Minibinder mutants against a gamma-glutamylcyclotransferase AIG2-like domain-containing protein

Target sequence: MNKYYLAYGSNLSMAQMAQRCPDAVYVGTAELKDYQLLFKGSQSGSYLTVEPKKGSMVPVLVWRISERDEHYLDRYEGYPSFYYKKTMEVEVQSFIGEKTDDVTEAIIYIMHEDRPLGCPTKHYYDICLEGYCRFGFKQTVLEQALYDSVGKRVEQHLLKEVGYYYE

Starting binder: MVVPRNLKELAEMTDEEVEEVIRELPEGDRARARSYYRKARAAKSKRDKEKYYNKLFFVLLPVINQ

Structure prediction before any mutation:
């Protein structure tokens, strides 16, 4: 039994996804229209999530996964307490072929909205950035998420220690 | 040598370009990589092409990530 899964964070890494979800097959890319990307979590660490915002978009990888892969993802994401799941329809641009395919329903993990904005570790940010670079996603989406989430004044010295950049 | 960053780039490569990448693998991995490539090229369904290009890409990761 196969389902589709939308990845926008560390599961942009092909190597990490292969370890976490042994049956997973990368299918292509999609866009989450009218969503924004944010870093949220706790004082000990923050991770990516998405929340509605008109006019914004978040690029995602589309994975075909098995039922057991979904169970592994549930554990990795801390479902249902840290992240919840929902189903979305997306238009998939497959890496094979030239046309956007009409969407089947795809699952996406979204962090509960009451979690605070926060700063990611450099390691987590770099994994996400590597995925953005590898798949040609606009890096400004990831950079904007960092600026929107961290709050410049309070986090300036921490940003320098984890290697975040002003351009 | 052309090194594919992702599956789209891999799927667009010529036979010669793919073989150049395969030759950079340890000898013990080359036959498996060639087999996945042949299966990916011969596959008639989109699902099977996706499967075998995914398998090929993972075998090539040591070269891709150099």

Every structure and outcome here reflects a prediction model's view of the interface, not a laboratory measurement.

1. E50→D + F57→V. On binder helix 4, E50 had touched target V27 and F95 and formed a salt bridge with R64, while F57 had touched target M14. The mutant's predicted affinity decreased sharply. In an altered pose, D50 kept only the salt bridge and V57 met target Y26 and F95. Either smaller side chain may have loosened the packing.

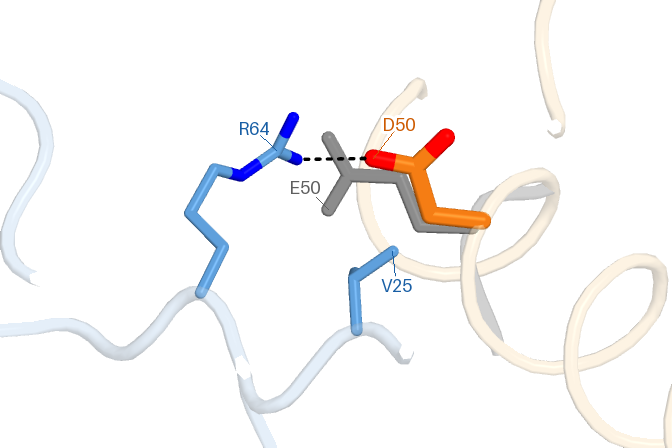
E50→D near target V25 and R64, with the old binder laid onto the new pose (old side chain gray, new orange, target blue). These views use one predicted model apiece and draw its polar contacts as dashes; the discussion ignores those that don't recur across predictions.

2. L61→F. Binder L61, on helix 4, had grazed target A15. Relative to the running best, still the starting binder, the mutation seemed to strongly disfavor modelled complex formation. No reliable pose emerged; the ring may have been too bulky here.

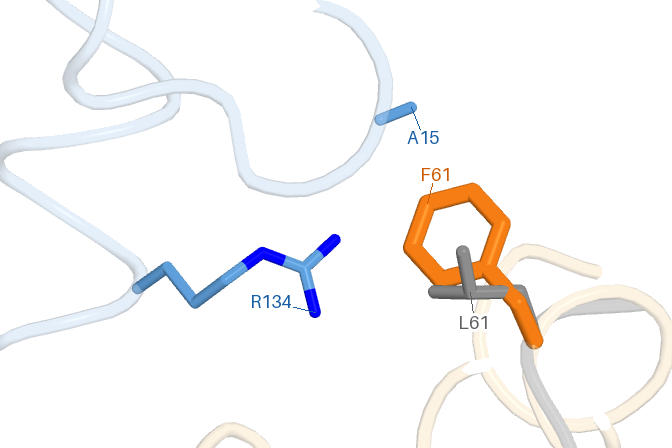
L61→F laid onto the earlier pose, near target A15 and R134.

3. K46→E. Binder K46, on helix 4, had formed a salt bridge with target D101. The mutant was predicted to bind far less strongly than the running best. Its placement was uncertain, but reversing the charge plausibly turned attraction to D101 into repulsion.

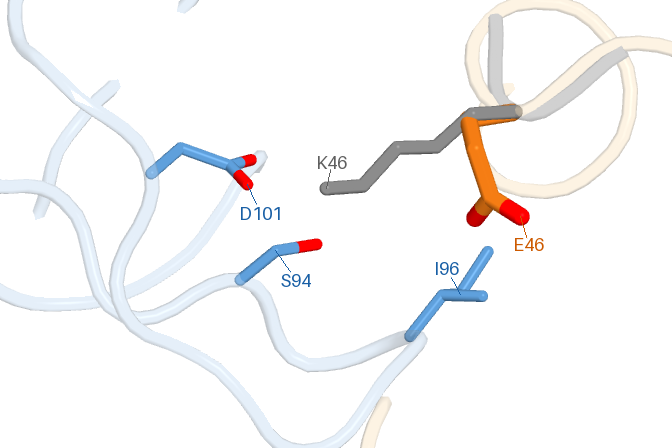
K46→E laid onto the earlier pose, near target S94, I96 and D101.

4. L7→P. Binder L7, at the start of helix 1, had rested against target M14, Y26 and F95. The mutation appeared highly beneficial to predicted binding and was carried forward. P7 kept those partners and added target F135, while binder R5 and F57 gained packing against target R134, and binder Y53 against target I96. Proline often suits a helix's first turn and may have steadied this segment against the hydrophobic patch.

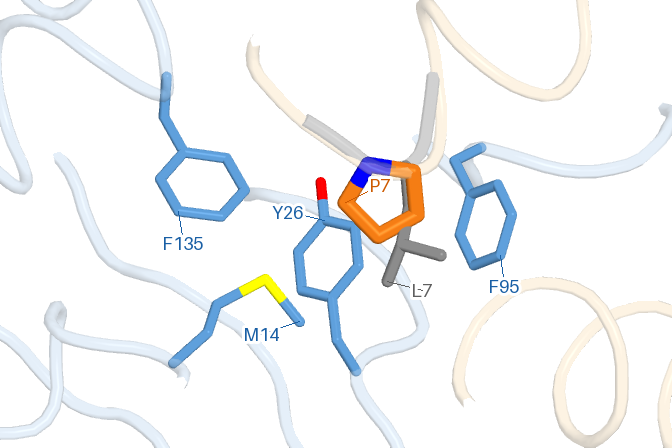
L7→P among target M14, Y26, F95 and F135.

5. Y53→G + N54→Y. On binder helix 4, Y53 had covered target F95 and I96; N54 had touched target V25 and Y26, hydrogen-bonding to the latter's backbone. The mutant behaved in prediction as a severely compromised binder. It had no dependable pose. Glycine removes packing and destabilizes helices, and tyrosine may have crowded position 54, so either could have been responsible.

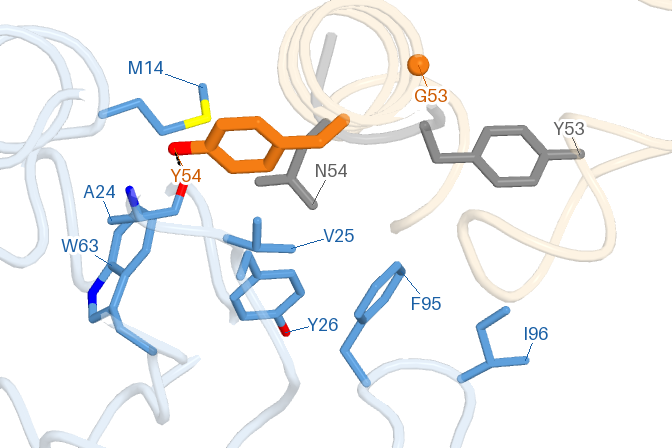
Y53→G + N54→Y near target V25, Y26, F95 and I96.

6. N6→D. Binder loop residue N6 had hydrogen-bonded to the backbone of target R134 and touched F135. Predicted affinity decreased. D6 kept only the F135 contact, binder R5 lost its bond to the target C133 backbone, and binder P7 left F135. Aspartate probably could not replace the amide as a hydrogen-bond donor.

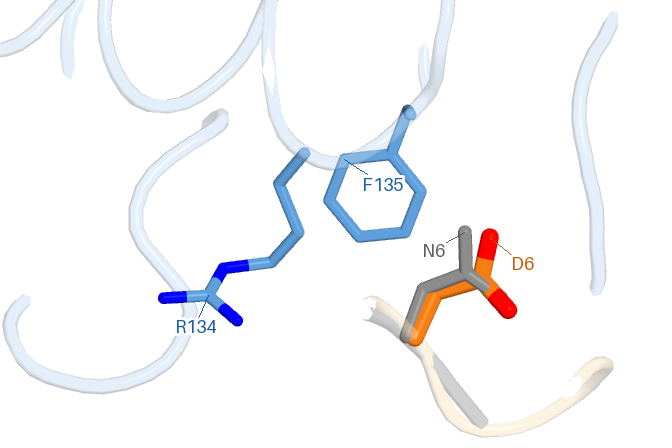
N6→D beside target R134 and F135.

7. E50→Q + N65→R. Binder E50 had paired with target R64 and touched V27, F95 and I96; N65, at the end of helix 4, had hydrogen-bonded to target R134. Relative to the running best, the pair seemed to disfavor modelled complex formation. Q50 kept the packing and hydrogen-bonded to target R64 and S94. R65 only brushed target A15 and R134, and binder F57 lost contact with R134. The missing salt bridge or the positive charge near R134 could explain the decline.

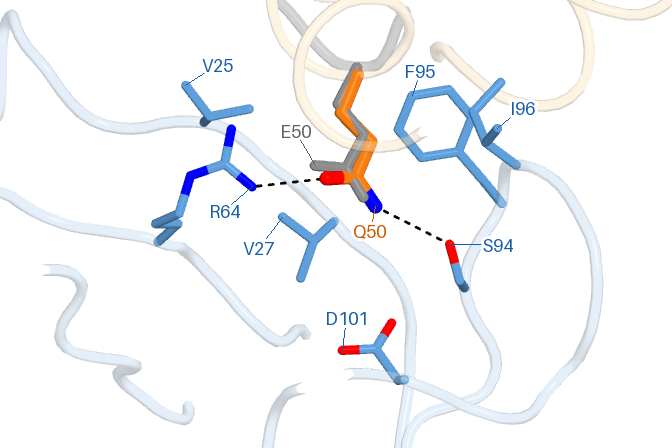
E50→Q near target V27, R64, S94 and F95.

8. N54→D + I64→M. Binder N54 had bonded to the target Y26 backbone, and I64, also on helix 4, had skimmed target R134. The mutant seemed, in the model, to bind much less strongly than the running best. No trustworthy pose resulted. A charge lacking a donor may have suited position 54 poorly, though neither mutation was tested alone.

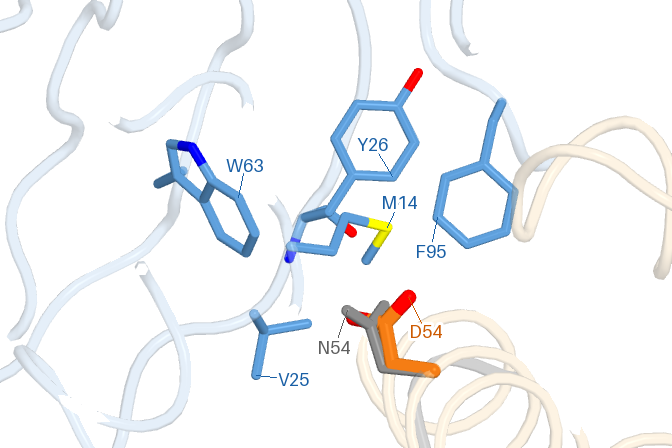
N54→D laid onto the earlier pose, near target V25, Y26 and W63.

9. P7→F. Binder P7 had nestled among target M14, Y26, F95 and F135. The mutation appeared highly detrimental to predicted binding. F7 reached the same residues, but binder R5 lost its bond to target C133 and its packing against R134, and binder N6 left target F135. With leucine also inferior, proline's compact, rigid shape probably mattered more than hydrophobic bulk.

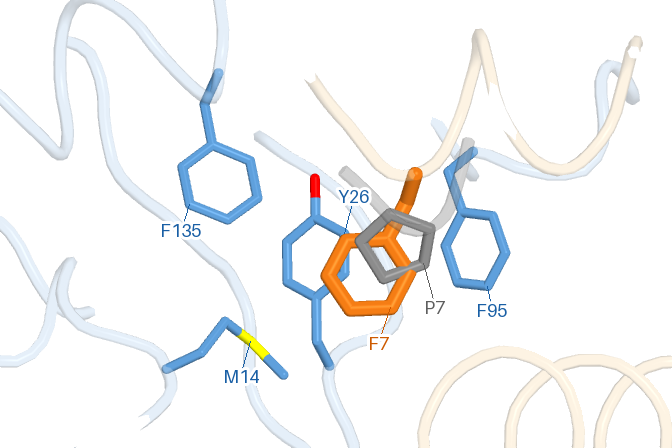
P7→F among target M14, Y26, F95 and F135.

10. E50→L + K51→F. Binder E50 had combined packing with a salt bridge to target R64; its helix neighbor K51 had grazed target V25. The mutant behaved computationally as a binder about equivalent to the running best and was not kept. L50 retained the packing without the bridge, and F51 still hardly reached V25. Binder K46 regained its bridge to target D101, perhaps offsetting contacts lost by binder P7 and F57.

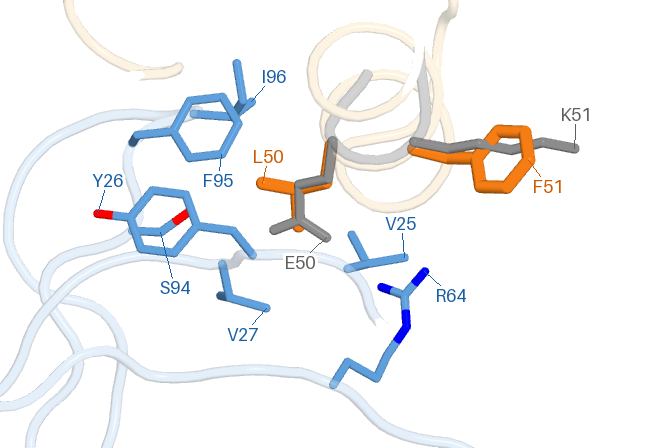
E50→L + K51→F near target V25, V27, R64 and F95.

11. E50→A + N54→S. Binder E50 had contacted target V27, R64, F95 and I96, and N54 had met target V25 and Y26. Computed affinity decreased. A50 touched only F95, while S54 kept V25 and the Y26 backbone bond. Binder F58 and L61 gained contacts with target W63 and M14, respectively, and binder F57 lost target R134. The smaller side chains probably gave up too much contact.

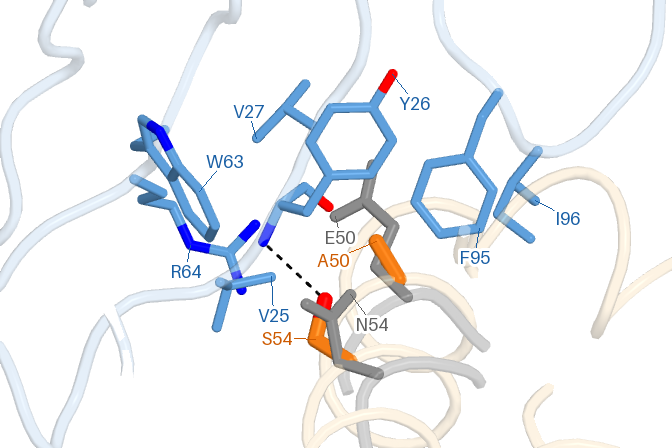
E50→A + N54→S near target V25, Y26, R64 and F95.

12. N54→M. Binder N54 had lain against target V25 and Y26, bonding to the Y26 backbone. Relative to the running best, the mutation seemed to strongly disfavor predicted complex formation. M54 touched target M14, V25, Y26 and W63 but made no hydrogen bond. Broader packing apparently could not replace a small polar anchor.

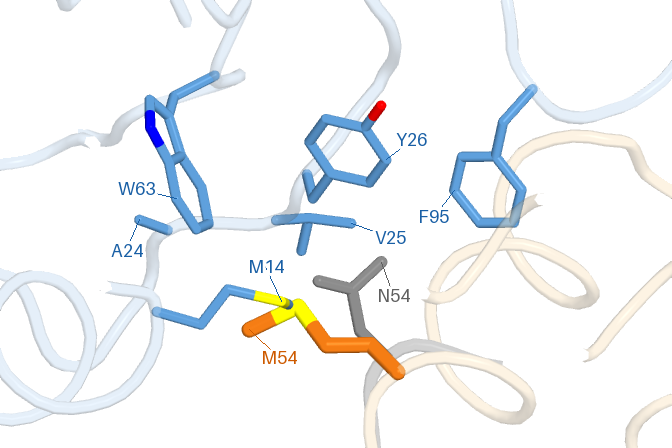
N54→M among target M14, V25, Y26 and W63.

13. N54→T + N65→D. These binder asparagines had hydrogen-bonded to the target Y26 backbone and to target R134, respectively. The mutant was predicted to bind more strongly than the running best, and both mutations were carried forward. T54 kept the backbone bond and touched target V25; D65 formed a salt bridge with R134, despite lying near target E130. Binder K46, R47 and E50 gained polar contacts with target D101, R64 and S94, respectively, while binder R5, P7 and F57 lost some packing. The new charge pair at 65 may have helped, but neither mutation was isolated.

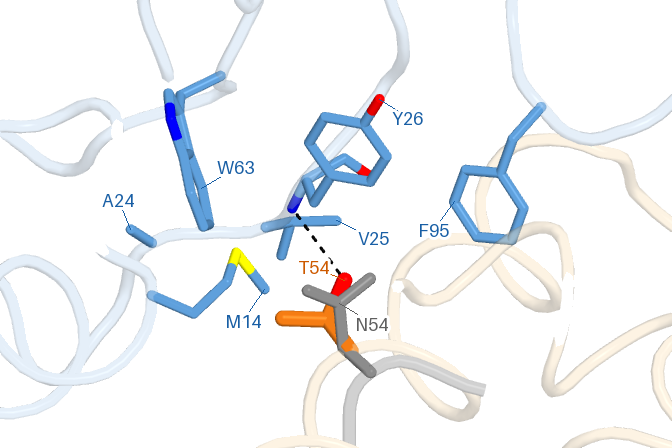
N54→T near target M14, V25, Y26 and W63.

14. K51→I. Binder K51 had by now settled against target V25. The mutation appeared largely inconsequential for predicted binding and was not kept. I51 also touched V25, and other contacts shifted both ways. Lysine's aliphatic stem had probably supplied enough packing already.

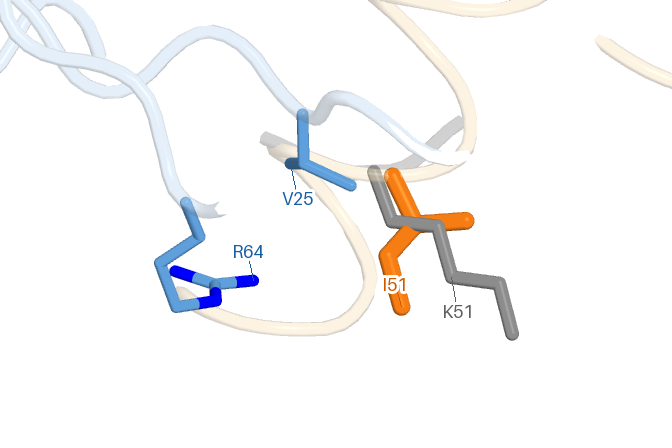
K51→I near target V25 and R64.

15. R47→E + K51→Y. Binder R47, on helix 4, had touched target R64 and bonded to it through the binder backbone, despite their like charges; K51 had touched target V25. The mutant behaved in prediction much like the running best, which stayed. E47 added a salt bridge with R64, and Y51 kept V25. Binder K46 replaced E50 in bonding to target S94, and binder K55 bonded to the target P22 backbone. The contacts did not explain why better charge pairing brought no gain.

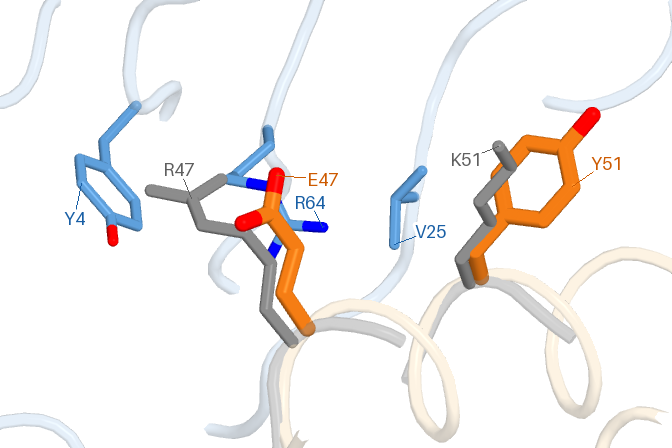
R47→E + K51→Y near target Y4, V25 and R64.

16. R47→D + E50→Y. Both binder residues had engaged target R64, with E50 also contacting target V27, S94 and F95. Predicted affinity was roughly maintained, and the running best stayed. D47 made no consistent contact, while Y50 spread over target V27, S94, F95 and I96 and hydrogen-bonded to S94. Aromatic packing may have compensated for releasing R64.

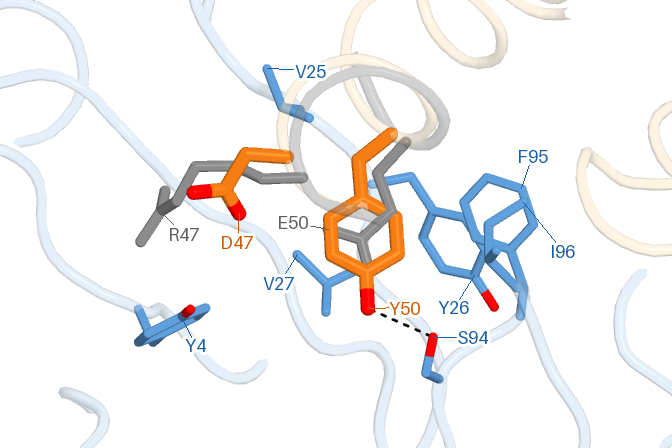
R47→D + E50→Y near target V27, S94, F95 and I96.

17. E50→I. Besides packing, binder E50 had made polar contacts with target R64 and S94. Relative to the running best, the mutation seemed to disfavor modelled complex formation. I50 touched target V27, F95 and I96 but made neither polar contact. Binder A11 left F95, and binder R47 lost its bond to R64. Since leucine had been tolerated in another background, isoleucine's branching near the helix backbone may have contributed.

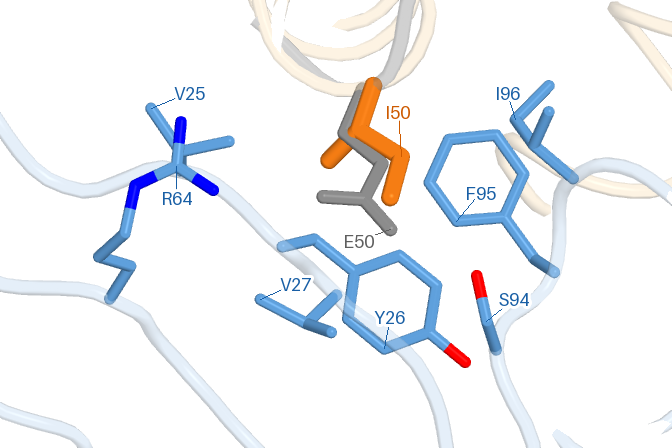
E50→I near target V27, R64, S94 and F95.

18. K8→R + E50→Q. Binder K8, on helix 1, had touched target F95, and E50 had paired with target R64. The mutant seemed, in the model, to bind about as strongly as the running best and was not kept. R8 retained F95 and bonded to the target S94 backbone. Q50 hydrogen-bonded to R64 and S94 and touched target V27, F95 and I96. The salt bridge looked replaceable, hinting that N65→R had hurt mutant 7, although R8 may have compensated here.

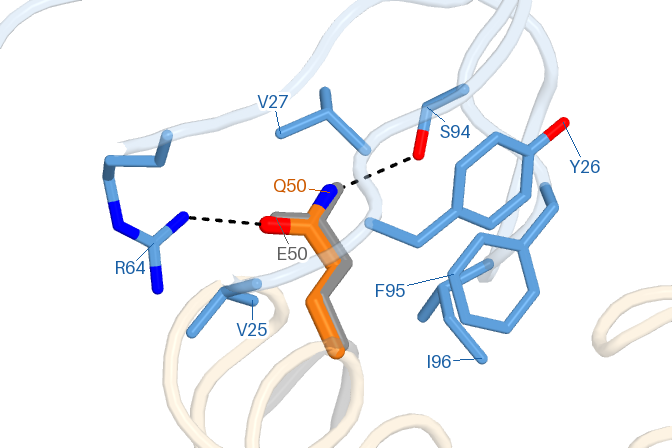
E50→Q near target V27, R64, S94 and I96.

The best design overall was mutant 13, carrying L7→P + N54→T + N65→D. It had a confidently modelled interface and was predicted to bind far better than the start.

Final binder: MVVPRNPKELAEMTDEEVEEVIRELPEGDRARARSYYRKARAAKSKRDKEKYYTKLFFVLLPVIDQ

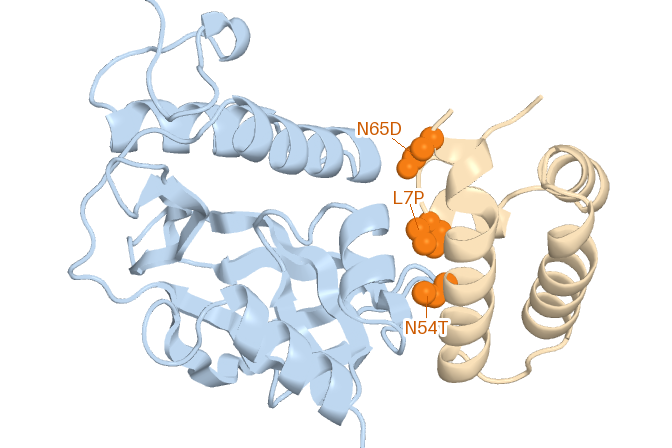
The whole final complex, with the target pale blue, the binder pale orange and the side chains from L7→P + N54→T + N65→D as orange spheres.

The predictions favored a binder that covered the target's hydrophobic surface around M14, Y26 and F95, using proline at position 7 and the aromatic Y53, F57 and F58 on helix 4. They also favored hydrogen bonds to the target backbone, from binder R5 and N6 and from a small, neutral donor at 54. Threonine there did best, in combination with aspartate at 65 facing target R134. Lysine at binder 46 suited target D101.

Binder positions 47 and 51 were permissive. Position 50 accepted glutamate or, alongside other mutations, glutamine, leucine or tyrosine. The predictions disfavored phenylalanine at 7 or 61, aspartate at 6, glutamate at 46, isoleucine at 50 and methionine at 54. Shrinking 50, 53 or 57, or placing tyrosine or aspartate at 54, also looked risky, though that evidence came only from double mutants.